# Side-chain edits in a nanobody designed against pyrimidine 5'-nucleotidase

The target was pyrimidine 5'-nucleotidase from Sphingomonadales.

Target sequence: MNPALHQIDNWIFDLDNTLYPVSSGIHRQMDDRIRGFVARTLHLTNDEAHQVQKDYFKQYGTTLSGLMALHGTDPFEYLADVHDFPLGSIDPAPDLAAHLNALPGRKIIFTNADAPYAGRVLDRLGLTGIFEQIVDIHCLSYTPKPAQSAYDTLLAQTGVDPARSIFFEDMARNLLPAKTMGMRTVWIDSGWHESRWGHDGGDDDAFSHVDYRTDSLAGWLENAIETLKISAQ

Starting nanobody, numbered sequentially along the chain: EVQLVESGGGLVQAGGSLRLFCAASGFTVSETTVAWLRQAPGKRREWVALILGSGTIIYAKSVKDRFTISRDNAKNTVSLQMNSLKPEDTAIYFCAKIERVGGELKTSWGQGTQVTVSS

Computed backbone of the complex, before any changes:
Amino acid sequence: MNPALHQIDNWIFDLDNTLYPVSSGIHRQMDDRIRGFVARTLHLTNDEAHQVQKDYFKQYGTTLSGLMALHGTDPFEYLADVHDFPLGSIDPAPDLAAHLNALPGRKIIFTNADAPYAGRVLDRLGLTGIFEQIVDIHCLSYTPKPAQSAYDTLLAQTGVDPARSIFFEDMARNLLPAKTMGMRTVWIDSGWHESRWGHDGGDDDAFSHVDYRTDSLAGWLENAIETLKISAQ
Amino acid sequence: EVQLVESGGGLVQAGGSLRLFCAASGFTVSETTVAWLRQAPGKRREWVALILGSGTIIYAKSVKDRFTISRDNAKNTVSLQMNSLKPEDTAIYFCAKIERVGGELKTSWGQGTQVTVSS
Repeated sequence: MNPALHQIDNWIFDLDNTLYPVSSGIHRQMDDRIRGFVARTLHLTNDEAHQVQKDYFKQYGTTLSGLMALHGTDPFEYLADVHDFPLGSIDPAPDLAAHLNALPGRKIIFTNADAPYAGRVLDRLGLTGIFEQIVDIHCLSYTPKPAQSAYDTLLAQTGVDPARSIFFEDMARNLLPAKTMGMRTVWIDSGWHESRWGHDGGDDDAFSHVDYRTDSLAGWLENAIETLKISAQ
Repeated sequence: EVQLVESGGGLVQAGGSLRLFCAASGFTVSETTVAWLRQAPGKRREWVALILGSGTIIYAKSVKDRFTISRDNAKNTVSLQMNSLKPEDTAIYFCAKIERVGGELKTSWGQGTQVTVSS
């Protein structure tokens, strides 16, 4: 039993590769759209666009951030294009829906994507209406996680107390600012190398900001709910 | 201390060529994004050419195939070869280091060098 969970009022979730598994392959469809957008708008070959996509992601946190900073890209045009793909590879998640509905308190999405895309993903998963608020890249003024200002915006927009909040993320680097401000942190570790970016390379303290590590969000939440029921008795 | 000093500007007739230089100190040009930007009178500053730490080069559409950005790691300089110049290329040209510090964009600017293209 972990008595800290009964103190949680706010359950905060990343969207991509967190509410649905990396194995759905959505990241490949999105990467292809991003590469196409970069190639078309910067007049590059596919190989050059791939390199730019990687460089901007590493250097500026998202490809969008680099495109805006260096090229003045319109974020509405970018987001509309790169999210324009079918979601059929995402399976509905009735077990996850049941667990999320059983959680006490507020459920919030904190995503580097936009709210229209998040809505499509939630609908596909069967999670429509579960989350009271989506803090998206527009709310963040296009300064993405893990920038500190993204987390400051989360607090300002939602009014959550970090000490009573838990944050679920597939990218280990995105958990560090949340931990620093006092949140509990859960890493959805699929073993995918991108989820480890910025924290791989042999530093034993690289994951000290991670309070919980799981490969199954639904499984972790099931155990959390059981723990909460026992503590309430 | 980060410094960028541009040189090589001047007056040239349309169709002519100029080579701009950016001497960098306080950082290594091969480890970050270095950009040329320009500002024409009454216009916003616009990017012209970029060279990324990886060596990837990107040109604005208006200058592609006419301008060439290059980097000399031994001299710690970035240069811009400008060919087939047009009157609309008239601007102050700035060299910039563009980096992300603490999640915020930080741009370090040079003083700029004037390029004037006469018809």

All structures and binding effects reported here were predicted by computation, and none was measured experimentally.

## 1. Ser54→Tyr

Ser54→Tyr gave what was predicted to be a far worse binder than the starting design, which remained the baseline. In the binder's CDR2, Ser54 had formed a hydrogen bond to target Asp55. The edited design could not be placed reliably on the target. Tyrosine also carries a hydroxyl, but at the end of a bulky ring, which may have put it too far out to preserve that bond.

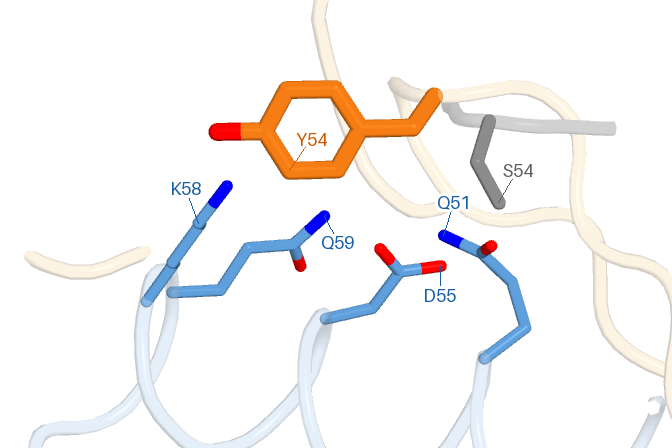
Ser54→Tyr, with the old side chain in gray, the new one in orange, and target Gln51, Asp55, Lys58 and Gln59 in blue. Each close-up shows one of several predicted models, with close polar atoms joined by dashes; the text counts only contacts that most of the models share.

## 2. Thr33→Tyr

Compared with the baseline, Thr33→Tyr produced looser predicted binding and was not retained. This CDR1 threonine had hydrogen-bonded to target Gln59 while resting against target Leu70. No dependable complex emerged with tyrosine. Threonine offers a hydroxyl and a methyl group within a small volume, and an aromatic ring was plausibly too large to serve both neighbours.

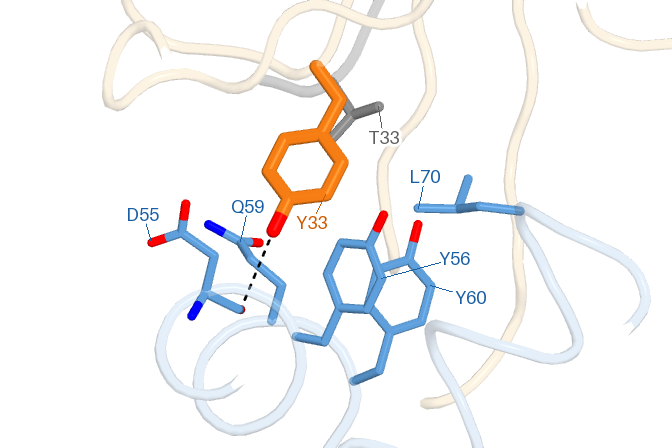
Thr33→Tyr beside target Tyr56, Gln59, Tyr60 and Leu70.

## 3. Leu52→Asn + Ile98→Phe + Leu105→Trp

Predicted affinity after Leu52→Asn + Ile98→Phe + Leu105→Trp was greatly reduced, and the baseline stood. Binder Leu52, in CDR2, had lain against target Asp55 and Tyr56. In CDR3, Ile98 had contacted target Tyr60 and Leu70, and Leu105 had contacted target Tyr60 and Ala69. The new binding geometry was uncertain. Either the polar amide or crowding by the aromatic rings could have disturbed this packing, but their effects could not be separated.

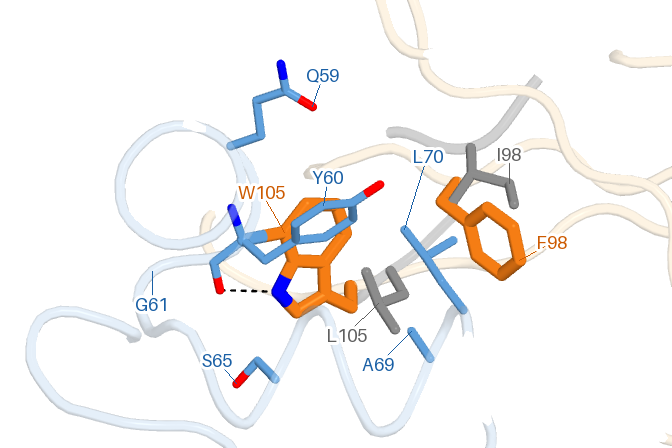
Leu105→Trp and Ile98→Phe near target Tyr60, Ser65, Ala69 and Leu70.

## 4. Leu50→Ile + Leu52→Ser + Thr56→Glu

The design carrying Leu50→Ile + Leu52→Ser + Thr56→Glu was expected to be a much poorer binder and was set aside. All three edits lay in CDR2. Leu50 had met target Leu70 and His71, Leu52 had covered target Asp55 and Tyr56, and Thr56 had only grazed target Gln51, Val52 and Asp55. Without a trustworthy model of the new complex, the cause stayed open: isoleucine altered the branching, serine removed nonpolar surface, and glutamate may have brought a negative charge close to the target's Asp55.

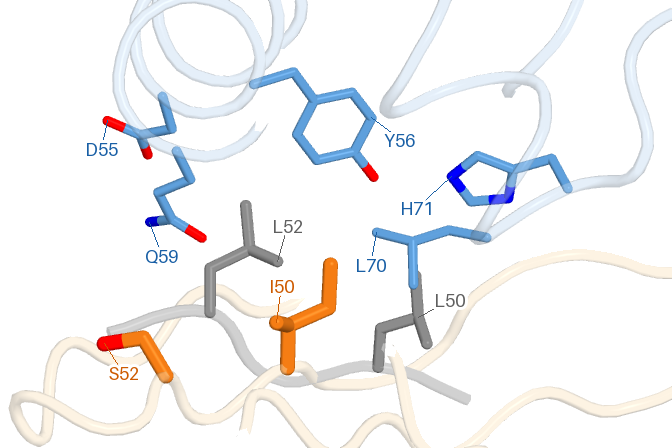
Leu50→Ile and Leu52→Ser with target Asp55, Tyr56, Leu70 and His71.

## 5. Ile58→Val

Relative to the baseline, Ile58→Val produced tighter predicted binding and was carried forward. The CDR2 isoleucine had touched target Leu42, Val52 and His71. Valine, one carbon smaller, kept the contacts with Leu42 and His71 but no longer reached Val52. Elsewhere, binder Thr33 gained a hydrogen bond to target Tyr60. One reading is that the shorter side chain stayed hydrophobic enough for this patch while letting the nanobody settle more favourably.

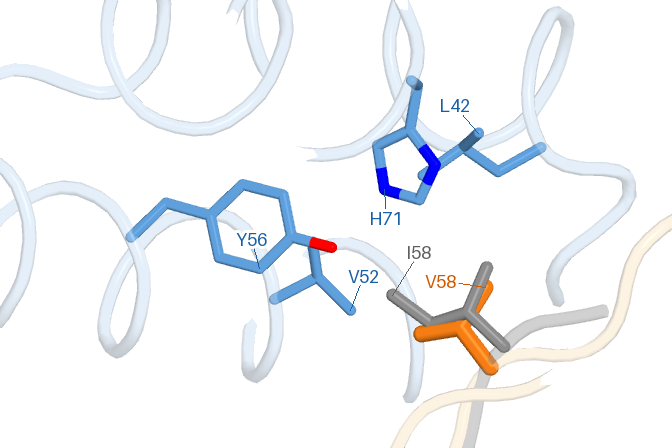
Ile58→Val among target Leu42, Val52, Tyr56 and His71.

## 6. Arg100→Lys

Computed affinity fell after Arg100→Lys, so the baseline kept its arginine. Both residues, at this CDR3 position, lay against target Tyr60 and hydrogen-bonded to its backbone. The positive charge was also conserved, and the contacts did not explain the loss.

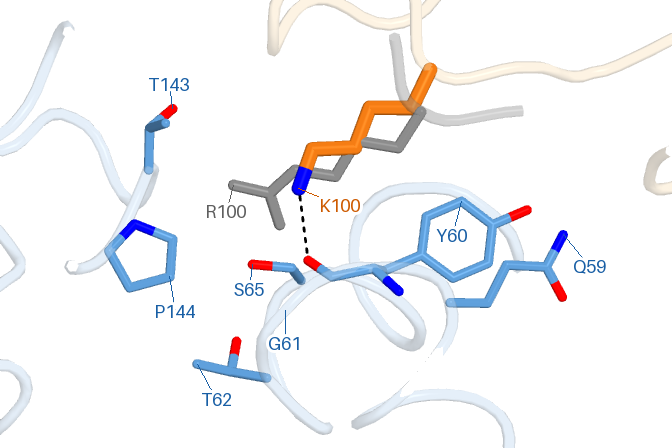
Arg100→Lys near target Gln59, Tyr60, Gly61 and Pro144.

## 7. Leu50→Trp

Leu50→Trp yielded a far worse binder in the prediction and was discarded. Binder Leu50 had made a nonpolar contact with target Leu70, whereas the tryptophan design had no well-defined position on the target. Since both side chains are hydrophobic, the likelier difficulty was fitting a large, rigid indole into a space suited to leucine.

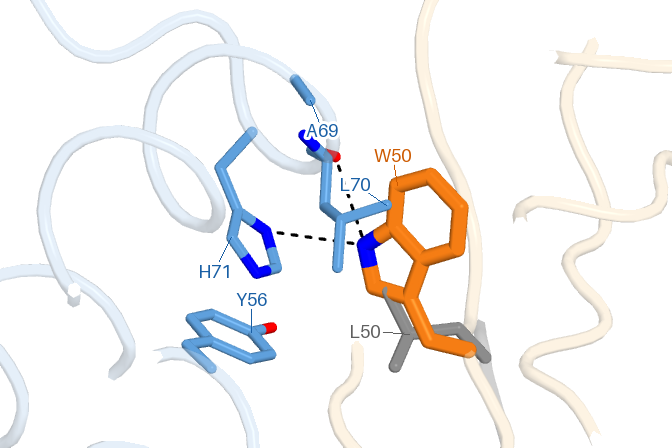
Leu50→Trp facing target Tyr56, Ala69, Leu70 and His71.

## 8. Ile98→Val + Arg100→Lys + Leu105→Val

Against the baseline, Ile98→Val + Arg100→Lys + Leu105→Val produced tighter modelled binding, and all three CDR3 edits were retained. Val98 preserved the backbone hydrogen bond to target Tyr60 and the contact with target Leu70. Val105, like the leucine before it, touched target Tyr60 and Ala69. Lys100 still leaned on Tyr60 but lacked arginine's hydrogen bond to the target backbone.

Because Arg100→Lys alone had been unfavourable on the same baseline, the gain presumably depended on one or both valines, although neither was tested separately. Smaller aliphatic residues may have fitted more easily around target Tyr60 while keeping the same partners.

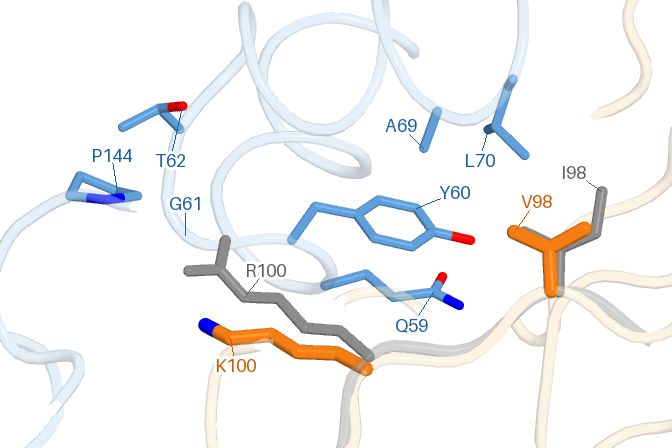
Arg100→Lys and Ile98→Val with target Gln59, Tyr60, Ala69 and Leu70.

## 9. Leu50→Phe + Val98→Ser + Gly103→Ala

After Leu50→Phe + Val98→Ser + Gly103→Ala, predicted affinity dropped sharply, and the baseline was unchanged. Binder Leu50 and Val98 had both contacted target Leu70, with the Val98 backbone also bonding to target Tyr60. Gly103, in CDR3, had merely brushed target Thr143 and Ala147. The new contacts could not be assigned with confidence. A larger ring and a small polar residue may have spoiled the packing around Leu70, though restricted loop flexibility from the loss of glycine was also possible.

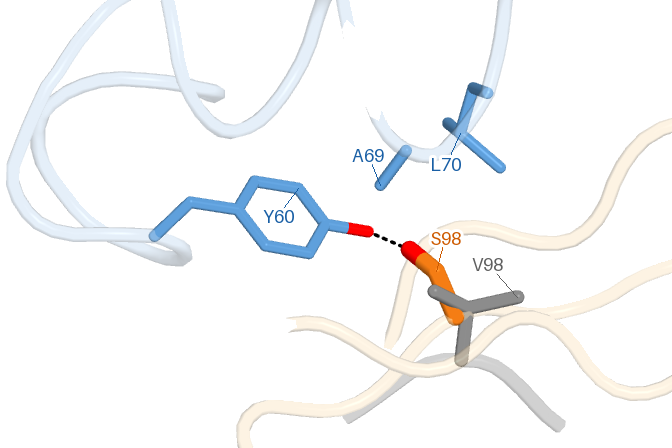
Val98→Ser beside target Tyr60, Ala69 and Leu70.

## 10. Leu52→Thr + Gly53→Ile + Glu99→Ile

Leu52→Thr + Gly53→Ile + Glu99→Ile was predicted to be a roughly neutral change and did not replace the baseline. Thr52 lost leucine's contact with target Tyr56, but stayed against target Asp55 and added a hydrogen bond to it. Its CDR2 neighbour Ile53 reached target Asp55 and Gln59, where glycine had scarcely met Gln59. CDR3 position 99 remained marginal to target Tyr60.

Elsewhere, binder Leu50, Ser54 and Thr56 gained contacts with target His71, Gln51 and Glu48, respectively. The hydrogen bonds from binder Thr33 to target Tyr60 and from binder Thr56 to target Asp55 disappeared, as did the contact of binder Val58 with His71. These gains and losses appeared to cancel.

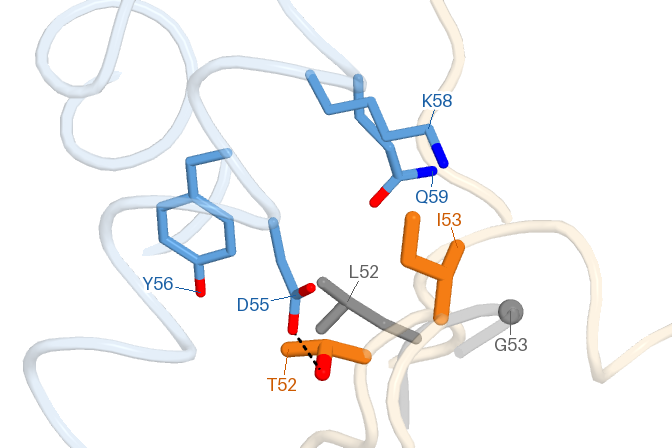
Leu52→Thr and Gly53→Ile alongside target Asp55, Tyr56, Lys58 and Gln59.

## 11. Tyr59→Trp

Tyr59→Trp in the binder produced much looser predicted binding than the baseline and was dropped. Either ring at this CDR2 position made only glancing contact with target Leu42, and binder Thr56 gained a contact with target Gln51. The interface contacts therefore did not account for so large a decline.

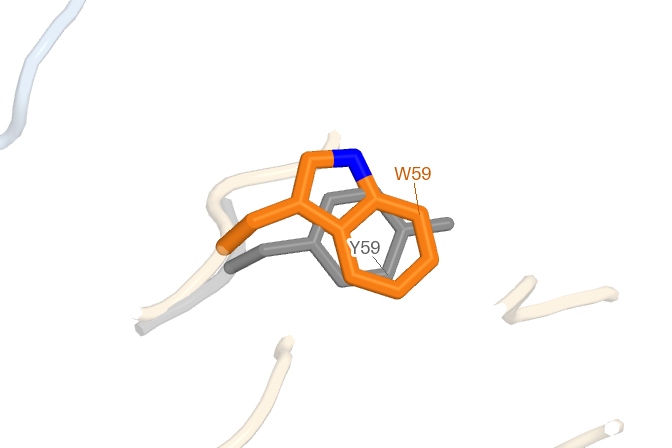
Tyr59→Trp, with no target residue near enough to be drawn.

## 12. Leu50→Gln + Leu52→Ile + Lys100→Ile

Expected affinity after Leu50→Gln + Leu52→Ile + Lys100→Ile was far lower, leaving the baseline in place. On the target, Leu70 had been the partner of binder Leu50, Asp55 and Tyr56 those of Leu52, and Tyr60 that of Lys100. No reliable arrangement was obtained for the edited design. A polar glutamine beside Leu70 was a plausible liability, but neither isoleucine could be excluded as a cause.

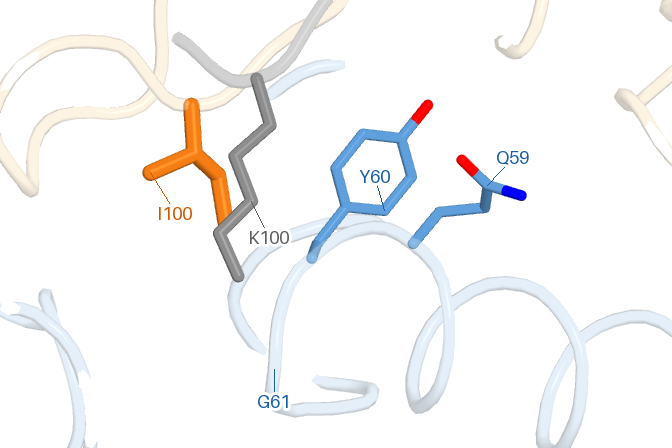
Lys100→Ile next to target Gln59, Tyr60 and Gly61.

## 13. Val58→Ile + Lys100→Ile + Val105→Leu

Val58→Ile + Lys100→Ile + Val105→Leu was computed to give a much weaker binder and was not adopted. In this baseline Val58 contacted target His71, and isoleucine extended the contact to target Leu42 and Val52. Position 100 still touched target Tyr60, and position 105 still touched target Tyr60 and Ala69. However, binder Thr56 lost its hydrogen bond to target Asp55. Restoring bulk at positions 58 and 105 may have shifted the fit, in keeping with designs 5 and 8, although Ile100 could also have contributed.

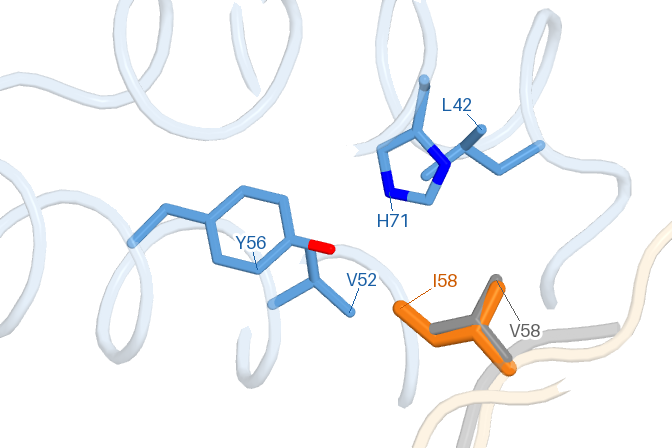
Val58→Ile among target Leu42, Val52, Tyr56 and His71.

## 14. Lys100→Ala

Compared with the baseline, Lys100→Ala produced tighter predicted binding and was kept. Alanine maintained the contact with target Tyr60 using only a methyl group. Lysine had formed no hydrogen bond to the target in this baseline, so its flexible, charged chain may have been costly to immobilise and desolvate for little return. Size alone was an incomplete explanation, since the larger arginine had also outperformed lysine in design 6.

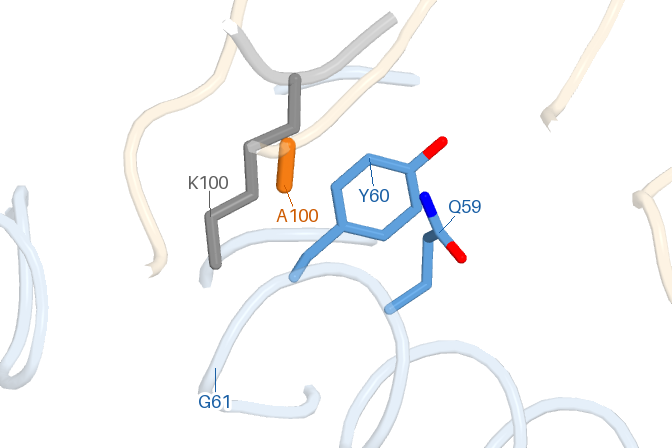
Lys100→Ala next to target Gln59, Tyr60 and Gly61.

## The final design and the preferences of the target

Design 14 was the best overall and was predicted to bind far better than the start, with a confidently modelled interface. Its net edits were Ile58→Val + Ile98→Val + Arg100→Ala + Leu105→Val.

Final sequence: EVQLVESGGGLVQAGGSLRLFCAASGFTVSETTVAWLRQAPGKRREWVALILGSGTIVYAKSVKDRFTISRDNAKNTVSLQMNSLKPEDTAIYFCAKVEAVGGEVKTSWGQGTQVTVSS

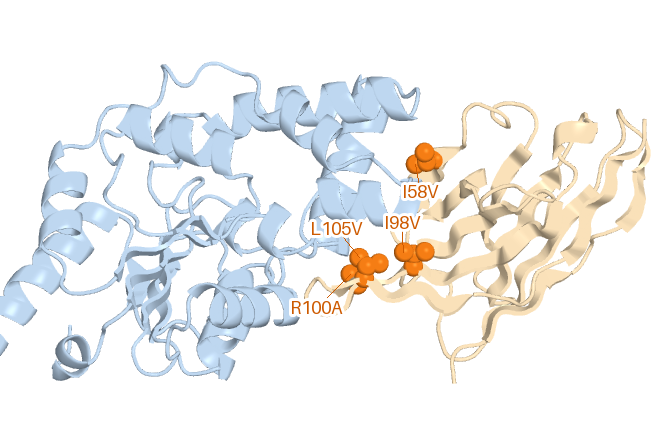
The final complex, with the target in pale blue, the binder in pale orange, and side chains differing from the start as orange spheres.

The modelled site was largely helical. Target Tyr60, Ala69 and Leu70 formed a patch engaged by binder Thr33, Leu50, Val98, Ala100 and Val105, with Thr33 and the Val98 backbone hydrogen-bonding to Tyr60. Binder Val58 and framework Trp47 covered target Leu42 and His71. Binder Leu52 lay against target Asp55 and Tyr56, while binder Ser54 and Thr56 hydrogen-bonded to Asp55. In the target's loops, His43 met framework Lys61 and Lys64, and Ala147 met binder Glu104.

The predictions favoured compact nonpolar side chains on the binder: valine at 58, valines at 98 and 105 taken together, and alanine over lysine at 100. They also favoured keeping leucine at 50, tyrosine at 59, and small hydroxyl-bearing residues at 33, 54 and, less certainly, 56. Position 52 suited leucine and tolerated threonine in one combination. They disfavoured large aromatics at 33, 50 and 54, and tryptophan at 59. Aromatics at 98 and 105, polar residues at 50 and 98, and an acidic residue at 56 appeared only in unfavourable combinations, so the case for avoiding each was weaker.